# Anchoring to an Acidic Helical Surface: A Minibinder on a DUF7674 Domain

The target is a DUF7674 domain-containing protein from Actinomycetes. The structures and every effect on binding described here were computed, not measured in the laboratory.

Target sequence: MTTPGVPPTDGTTPQPPAPGAPGGSAPAPAASPDVRFVEELVAELPGFADAYEAHVFNENGVLPHVFFMDVVEETVQAFLGEESDVPDWRRTLDFLEERTGSDTPEVQAVIVTSFLNDLPYPGQPGHDIVRHLPPRMAATFSRIRPKG

The binder is a 79-residue minibinder. Starting sequence: SYKSPLAIIRFYGLTVYREEQVSDEVRIFYARDPNGVEYIVEEELFRTKRGRRYAVLWYRAADGSEPYLLGYYRARRRR

The two are predicted to dock like this:
Amino acid sequence: MTTPGVPPTDGTTPQPPAPGAPGGSAPAPAASPDVRFVEELVAELPGFADAYEAHVFNENGVLPHVFFMDVVEETVQAFLGEESDVPDWRRTLDFLEERTGSDTPEVQAVIVTSFLNDLPYPGQPGHDIVRHLPPRMAATFSRIRPKG
Amino acid sequence: SYKSPLAIIRFYGLTVYREEQVSDEVRIFYARDPNGVEYIVEEELFRTKRGRRYAVLWYRAADGSEPYLLGYYRARRRR
């Protein structure tokens, strides 16, 4: 579930939207570990390609914590059987599980704060997915959300 | 949990008073905040290489100010 930004205030000019086609074409800097993590996810699970393309179009780049809002949504949609063109939710969980507890803090922050913490809360559709978390993610989830 | 442009616009505290389909890909909502300040909200459809459709929304004050990104969501053909 995604929450829109803050409402505009009187006399405040909104920021330009992230253009789909920025004007500049500078050499890409070396990707940070969390950006590489997103790239690896999309490469391994090509079903995320559409969400990735829309994200890059809208953000003019990769913002891993924002992109993972789409990852959570599509994983929950797959779990609920609501969409057929999203990645298999068990494969997504397995991909994340293999990288849970790695020594890369940027990747752990994405998994913990932007995936596990963003899973549905009790009473929301798809909350039952938490019962299917593999062991490392389940242990982490129980620590950050002890009430489920 | 599917979103709609009207739900997003209402979340921002705006009330739509006019809607205009500019093209197959662009829809404009004219909206007003509680103080009567007018905004233009543009919904622009984006299609991925694999054919999936998204809607991108942004708004600006009607006085020509720079736009602000509201977000994007998967768009369904429906309508």
């Amino acid at each position: 579930m995604t929450t829109p930004g803050v409402p505009p205030t009187d006399g405040t000019t909104p920021q330009p939207p992230a253009p789909g086609a920025p004007g500049g074409s500078a050499p890409a800097p070396a990707a940070s570990p969390d950006v590489r993590f997103v790239e690896e996810l999309v490469a391994e699970l090509p079903g995320f390609a559409d969400a990735y393309e829309a994200h890059v179009f809208n953000e003019n780049g990769v913002l891993p914590h924002v992109f993972f809002m789409d990852v959570v949504e599509e994983t929950v949609q797959a779990f609920l059987g609501e969409e057929s063109d999203v990645p298999d939710w068990r494969r997504t969980l397995d991909f994340l599980e293999e990288r849970t507890g790695s020594d890369t803090p940027e990747v752990q922050a994405v998994i913990v704060t932007s995936f596990l913490n963003d899973l549905p809360y009790p009473g929301q559709p798809g909350h039952d997915i938490v019962r299917h978390l593999p062991p490392r993610m389940a242990a982490t989830f129980s620590r950050i959300r002890p009430k489920g | 949990s599917y979103k709609s442009p009207l739900a997003i616009i209402r979340f921002y505290g705006l009330t739509v008073y006019r809607e205009e389909q500019v093209s197959d890909e662009v829809r404009i909502f004219y909206a007003r905040d509680p103080n009567g300040v007018e905004y233009i909200v543009e919904e622009e459809l984006f299609r991925t290489k694999r054919g999936r459709r998204y809607a991108v929304l942004w708004y600006r004050a009607a006085d020509g100010s720079e736009p602000y990104l509201l977000g994007y969501y998967r768009a369904r053909r429906r309508r």

The binder covers a surface built mostly from target helices. One stretch runs from P46 to E59 and mixes acidic residues (D50, E53) with A54, H55, F57 and N58. Beside it lie M69, D70, E73 and E74, then a loop carrying E83 and D85. The flexible, proline-rich N-terminal segment of the target passes nearby.

In the starting model, the binder's arginines faced the acids: R50 met D50, R52 met D50, E74 and D85, and R74 met E83 and D85. Between them, F46, Y54, V56, L69 and Y72 lay against the helical surface, while F11 and Y12 on helix 1 touched the target's N-terminal segment.

## Helix 1 and the arginines facing the acidic loop

The first candidate carried three substitutions: F11Q, P67F and Y68S. In the parent sequence F11 packed on the target's T3, Y68 only grazed P17, and P67 had no steady contact. Predicted binding was greatly reduced, and the model no longer placed the binder reliably. Exchanging two aromatic side chains for small or polar ones may have cost nonpolar contact, but the three changes cannot be separated. The parent sequence stayed.

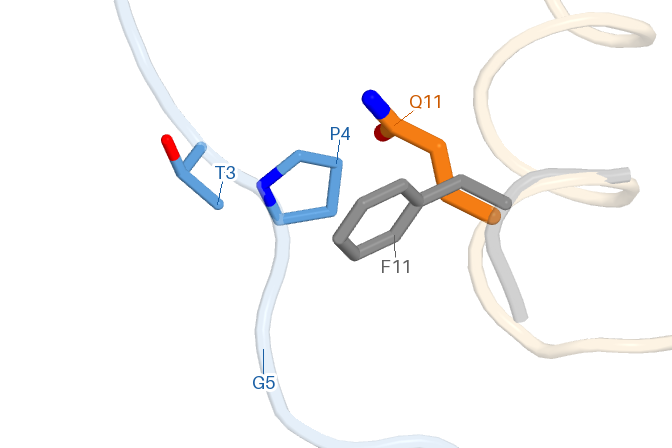
Close-up of F11Q, with the old side chain in gray, the new one in orange and target residues T3, P4 and G5 in blue. Each close-up shows one of several predicted models, with close polar atoms joined by dashes; only those that persist from model to model count as bonds in the text.

The next candidate had one substitution, R74T, on strand 5. R74 formed salt bridges with the target's E83 and D85. Predicted binding fell steeply, and no reliable placement remained. Threonine has no charge to offer two acids, which probably explains the loss. The parent sequence was kept.

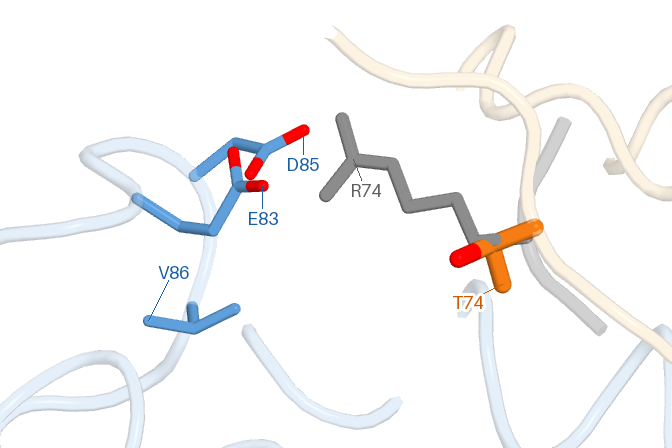
Close-up of R74T with target residues E83, D85 and V86.

R74 changed again in the following candidate, this time to tyrosine, as R74Y was combined with Y39E and E66D. Neither Y39 nor E66 had a steady target contact. Predicted binding was again much reduced, with the interface poorly defined. Tyrosine is larger than threonine but equally unable to form a salt bridge, so the missing charge is the likelier reason. The parent sequence remained unchanged.

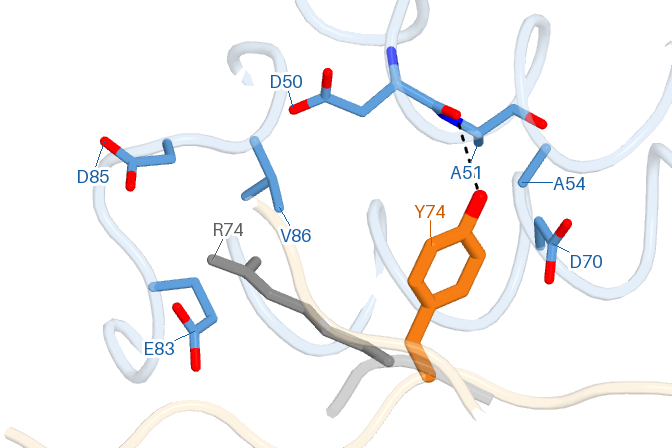
Close-up of R74Y with target residues D50, A51, A54, D70, E83, D85 and V86.

Another candidate paired R47E with R52Y. R47 scarcely met E53, whereas R52 packed on D50, formed salt bridges with D50, E74 and D85, and used its side chain to hydrogen-bond to the backbone of D85. The pair greatly reduced predicted binding and left no dependable pose. Removing two positive charges, and adding a negative one, would be expected to suit an acidic surface badly. Neither substitution was carried forward.

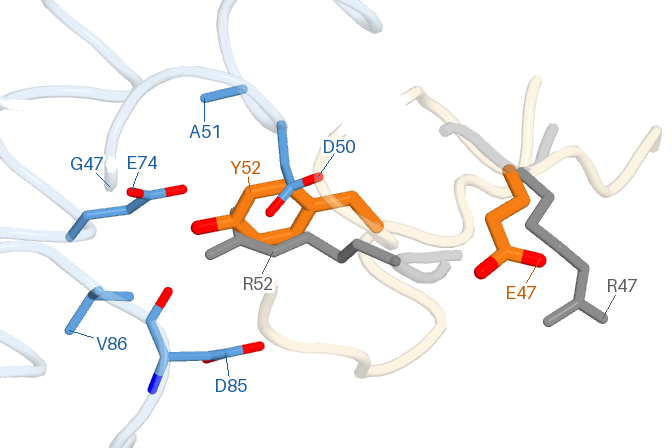
Close-up of R52Y and R47E with target residues G47, D50, A51, E74, D85 and V86.

## Strand 5 beside N58, and the residues around D50

Two neighbors on strand 5 changed together in the next candidate, Y68W and L69N. Y68 had only slight contact with P17, and L69 packed on N58. Predicted binding improved, and both substitutions entered the parent sequence. W68 now packed on Q15, P16 and P17, while N69 hydrogen-bonded to N58. The binder shifted, losing the Y54 hydrogen bond to the backbone of A51 and Y72's packing on H55 and D70. A broad aromatic against prolines and a polar partner for N58 are both plausible gains, but their shares are unknown.

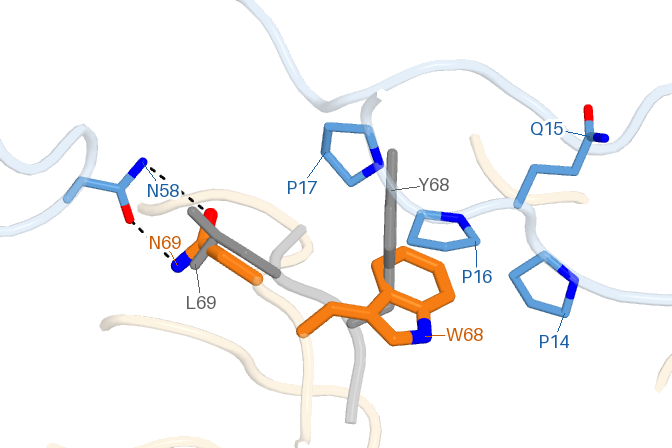
Close-up of Y68W and L69N with target residues P14, Q15, P16, P17 and N58.

The next candidate combined D33E, R50M and R76Q. D33 had no steady target contact. R50 packed on D50, formed a salt bridge with it and hydrogen-bonded to the backbone of P46; R76 formed a salt bridge with E83. Predicted binding was greatly reduced, without a trustworthy pose. The loss of two positive charges opposite acids is a reasonable suspect. The parent sequence stood.

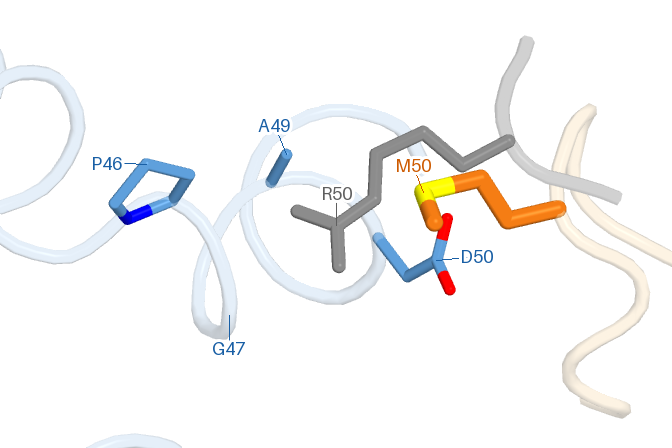
Close-up of R50M with target residues P46, G47, A49 and D50.

T48K came alone. T48, on strand 3, hydrogen-bonded to D50 and packed on D50 and E53. Predicted binding dropped sharply, and the placement became unreliable. Charge does not explain this, since lysine should be attracted to both acids; its greater bulk may be the problem. T48 was retained.

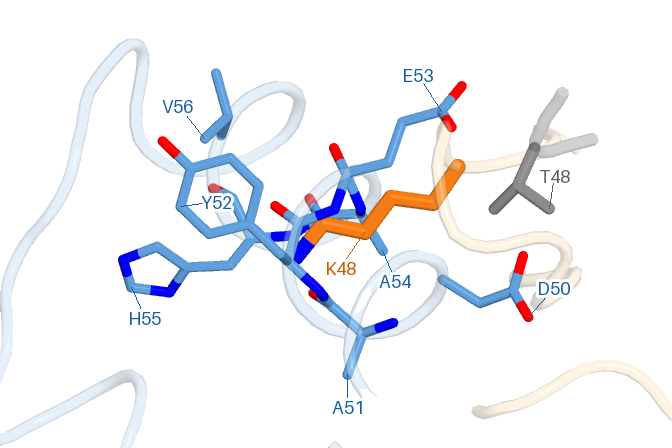
Close-up of T48K with target residues D50, A51, Y52, E53, A54, H55 and V56.

## Helix 1 and the end of strand 5

The next candidate carried Y2N, I8V and F11Y. Y2 and I8 had no steady target contact in the current parent sequence, while F11 packed on P7. Predicted binding was reduced, so the substitutions were dropped. Yet Y11 reached G5, V6 and P7, Y54 regained its hydrogen bond to the backbone of A51, and Y72 packed on A54 and H55. These added contacts do not explain the poorer result.

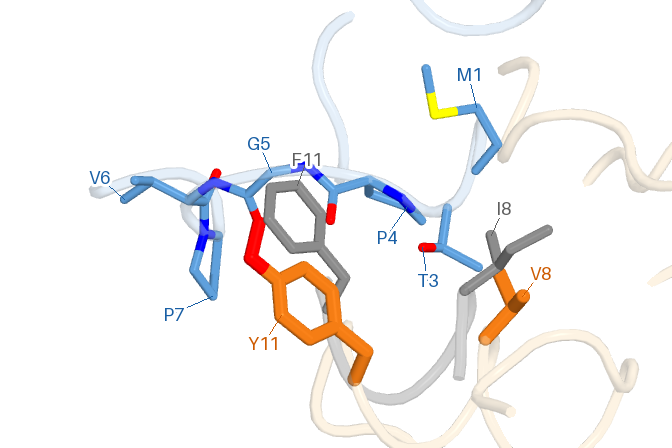
Close-up of F11Y and I8V with target residues M1, T3, P4, G5, V6 and P7.

Y73P and R76L followed as a pair. Y73 had no steady target contact; R76 held its salt bridge with E83. Predicted binding was greatly reduced, and the parent sequence was kept. L76 made no steady contact, and although the backbone at P73 hydrogen-bonded to N58, the shifted binder lost N69's hydrogen bond to N58 and Y72's to D70. New contacts from Y54, V56 and R74 did not compensate. Loss of charge opposite E83 may have contributed, but the pair leaves this unresolved.

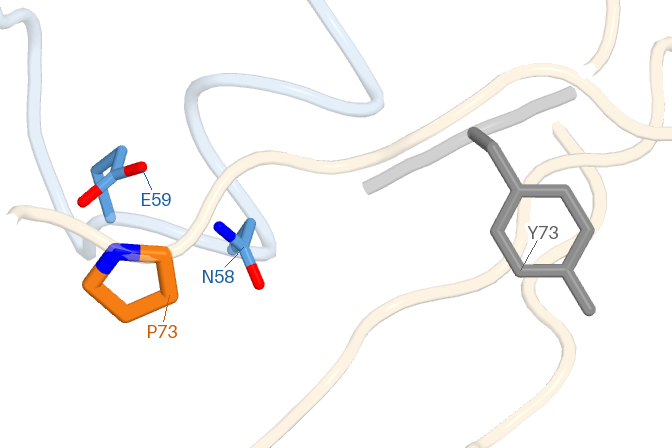
Close-up of Y73P with target residues N58 and E59.

Helix 1 changed again with F11M and Y12P. F11 packed on P7 and Y12 on P14. Predicted binding was reduced, and neither substitution was adopted. M11 still packed on P7, but P12 had no steady contact. The binder shifted, and Y72 gained packing on A54 and H55 and a hydrogen bond to H55. The lost aromatic contact at position 12 may matter, although the pair does not isolate it.

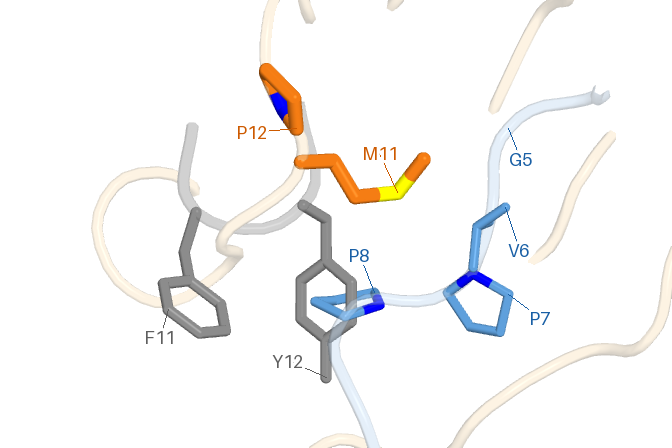
Close-up of F11M and Y12P with target residues G5, V6, P7 and P8.

## Strand 4, the E53 loop and the Y72 pocket

V56R was a single substitution on strand 4, where V56 packed on F57. Predicted binding improved, and arginine joined the parent sequence. R56 packed on both F57 and N58 and hydrogen-bonded to N58. In the shifted pose, Y72 regained contacts with H55 and D70, while F46 no longer packed on E53. A long side chain with a polar end probably suits this mixed aromatic and polar patch better than a short nonpolar one.

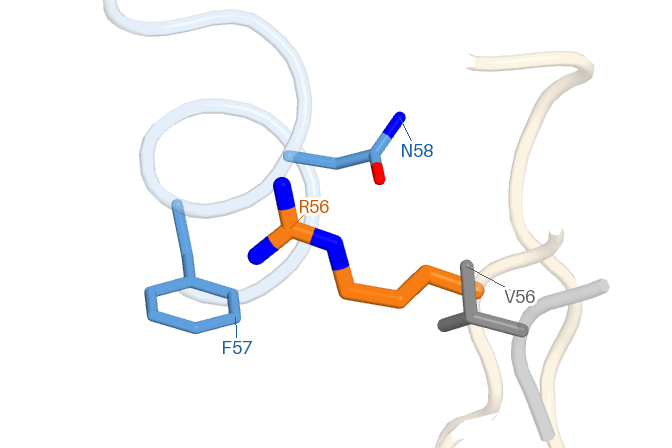
Close-up of V56R with target residues F57 and N58.

K49Y was also made alone. K49 packed on E53, and the binder's backbone there hydrogen-bonded to the same residue. Predicted binding was essentially unchanged, and the substitution was not carried forward. Y49 kept the backbone hydrogen bond but lost the side-chain packing. The preserved backbone link may explain why so large a change mattered so little.

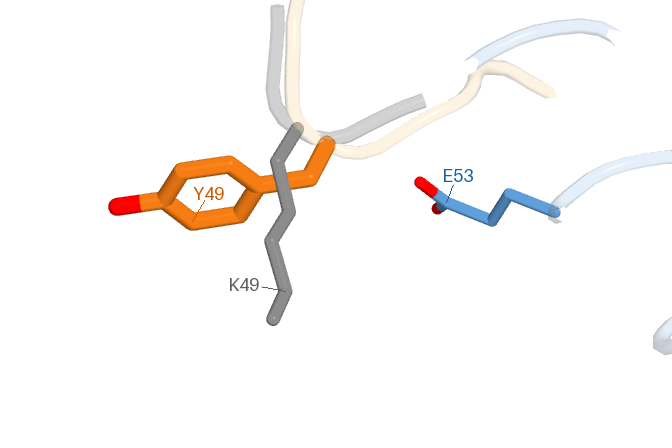
Close-up of K49Y with target residue E53.

The following candidate joined W68V with Y72F. W68 packed on P16, A18 and P19. Y72 hydrogen-bonded to H55 and D70 and packed on H55, N58 and D70. Predicted binding was greatly reduced, so the parent sequence remained. V68 kept only P19, F72 merely brushed A54 and N58, and R56 lost its contacts with N58. Phenylalanine lacks tyrosine's hydroxyl, a likely part of the loss, though W68V came with it.

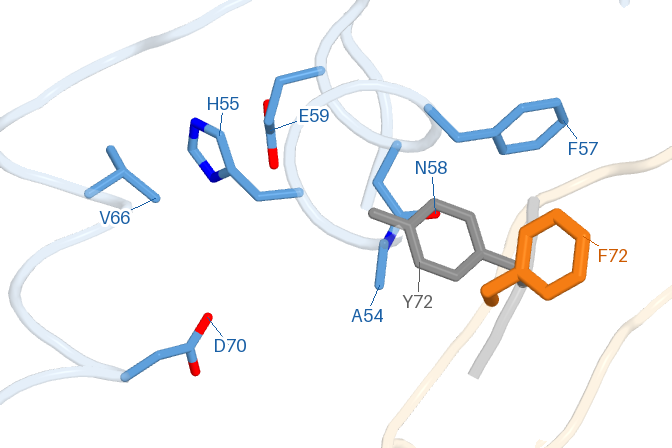
Close-up of Y72F with target residues A54, H55, F57, N58, E59, V66 and D70.

## From D50 to the outer strands

Y12W and R50D formed the next candidate. Y12 lay loosely near G5, V6 and P7; R50 packed on D50 and formed a salt bridge with it. Predicted binding was greatly reduced, and no dependable pose emerged. Placing an aspartate opposite D50 would be expected to replace attraction with repulsion. Both original residues stayed.

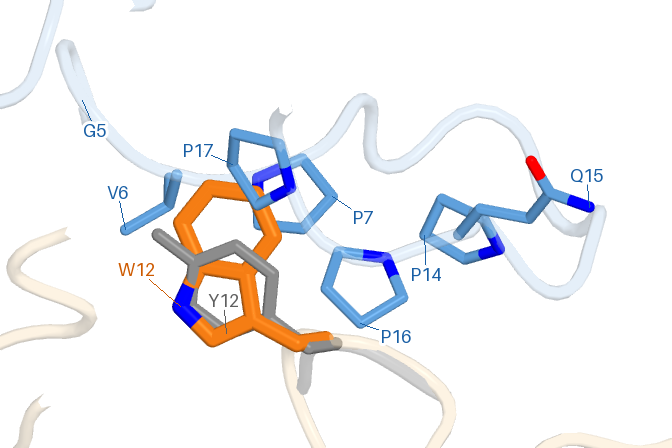
Close-up of Y12W with target residues G5, V6, P7, P14, Q15, P16 and P17.

K49Y returned alongside P67W and L70M. K49 packed on E53 and made its backbone hydrogen bond, P67 only skimmed P19, and L70 had no steady contact. Predicted binding improved, and all three substitutions entered the parent sequence. Y49 kept the backbone hydrogen bond, but W67 and M70 made no steady target contact. Y54 regained its hydrogen bond to the backbone of A51, while R56 lost its hydrogen bond to N58. K49Y alone had changed nothing appreciable, and the contacts do not show which part of the trio helped.

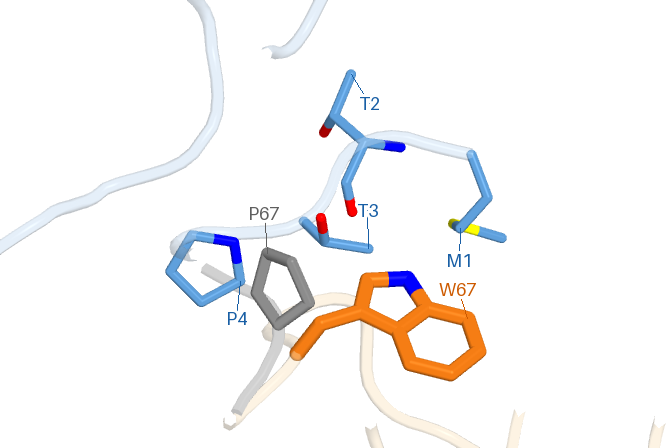
Close-up of P67W with target residues M1, T2, T3 and P4.

Y72H was a single substitution. Y72 packed on A54, H55, N58 and D70 and hydrogen-bonded to H55 and D70. Predicted binding was reduced, and tyrosine was kept. H72 packed on A54 and N58 and hydrogen-bonded to N58, but its links to H55 and D70 were gone. Y54 also lost its hydrogen bond to the backbone of A51, and R56 its packing on N58. Histidine is polar, but smaller than tyrosine, and may not span the same partners.

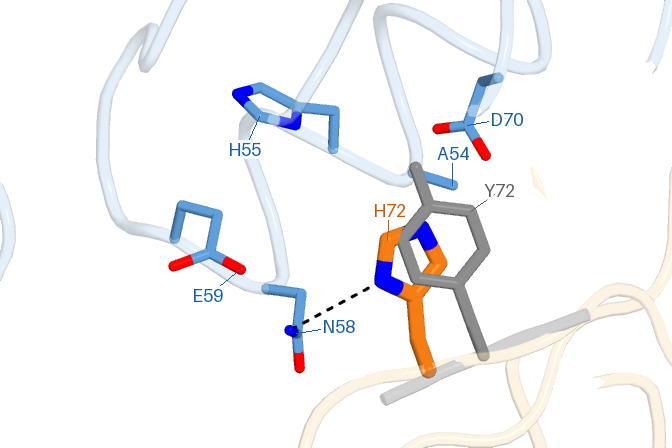
Close-up of Y72H with target residues A54, H55, N58, E59 and D70.

The next candidate combined R10E, Y49K and W58R. R10 and W58 had no steady target contact; at Y49 the backbone hydrogen-bonded to E53. Predicted binding was greatly reduced, and the parent sequence stayed. K49 kept that hydrogen bond and regained packing on E53, while E10 and R58 touched nothing steadily. Y54 lost its hydrogen bond to the backbone of A51, but the contacts do not account for so large a drop.

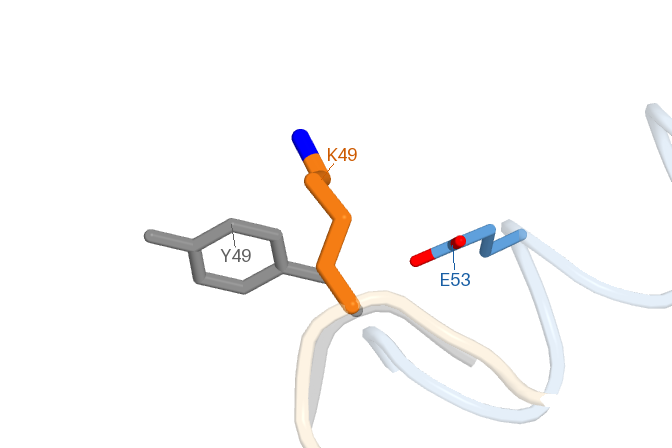
Close-up of Y49K with target residue E53.

R60W changed a strand 4 residue that had no steady target contact. Predicted binding was reduced, and R60 was retained. W60 gained only a glancing contact with P7, while the binder shifted and R74 lost its salt bridge with E83. That lost charge pairing is a plausible reason.

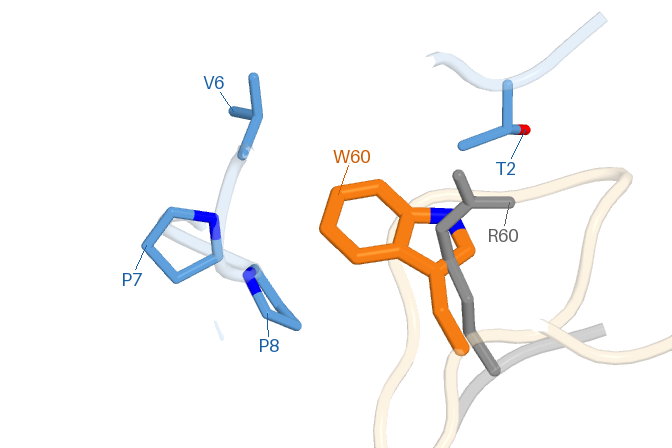
Close-up of R60W with target residues T2, V6, P7 and P8.

R50N and S65N came together. R50 packed on D50 and formed a salt bridge with it; S65 had no steady contact. Predicted binding was greatly reduced, and the pose was unreliable. Asparagine is polar but uncharged, so it cannot replace the salt bridge. The parent sequence was left as it was.

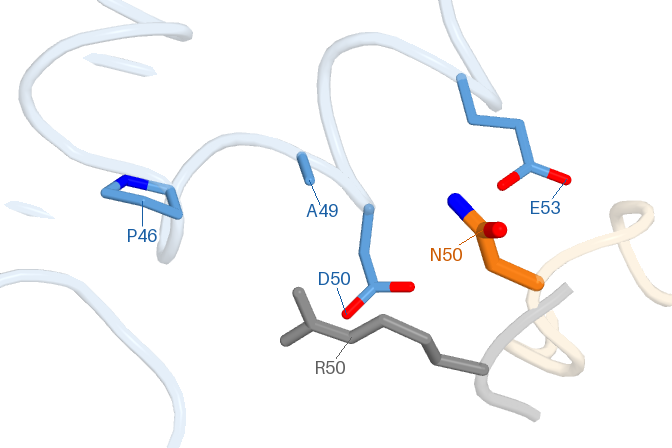
Close-up of R50N with target residues P46, A49, D50 and E53.

## The final interface and what this target wants

The best design was the parent sequence carrying K49Y, V56R, P67W, Y68W, L69N and L70M. Its predicted binding was far better than that of the starting design, and its modelled interface was confident.

Final sequence: SYKSPLAIIRFYGLTVYREEQVSDEVRIFYARDPNGVEYIVEEELFRTYRGRRYARLWYRAADGSEWWNMGYYRARRRR

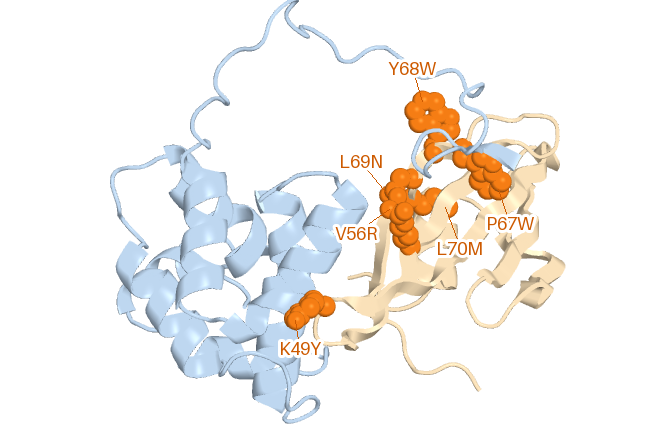
The whole final complex, with the target in pale blue, the binder in pale orange and the side chains that differ from the start as orange spheres.

The predictions favor a binder that answers the target's acids with arginine. R74 facing E83 and D85 has the clearest support, since threonine alone was costly. R50 facing D50 and R52 facing D50, E74 and D85 look equally important, but their replacements always came with other changes. The same caution applies to R76 near E83.

Between these charges, position 48 favors a small, polar threonine over lysine. Position 72 favors tyrosine, which combines an aromatic ring with hydrogen bonding to H55 and D70; histidine alone was worse, and phenylalanine fared badly in a pair. Position 56 favors arginine over valine beside F57 and N58. Position 49 tolerates lysine or tyrosine, perhaps because its backbone makes the lasting contact with E53.

Tryptophan at 68 and asparagine at 69 are favored as a pair, and the benefit of the 49, 67 and 70 trio remains unexplained. On helix 1, every change at F11 or Y12 accompanied a poorer prediction, but never in isolation. The advice is to avoid uncharged or acidic side chains opposite the target's acids, and not to judge a substitution by its new contacts alone.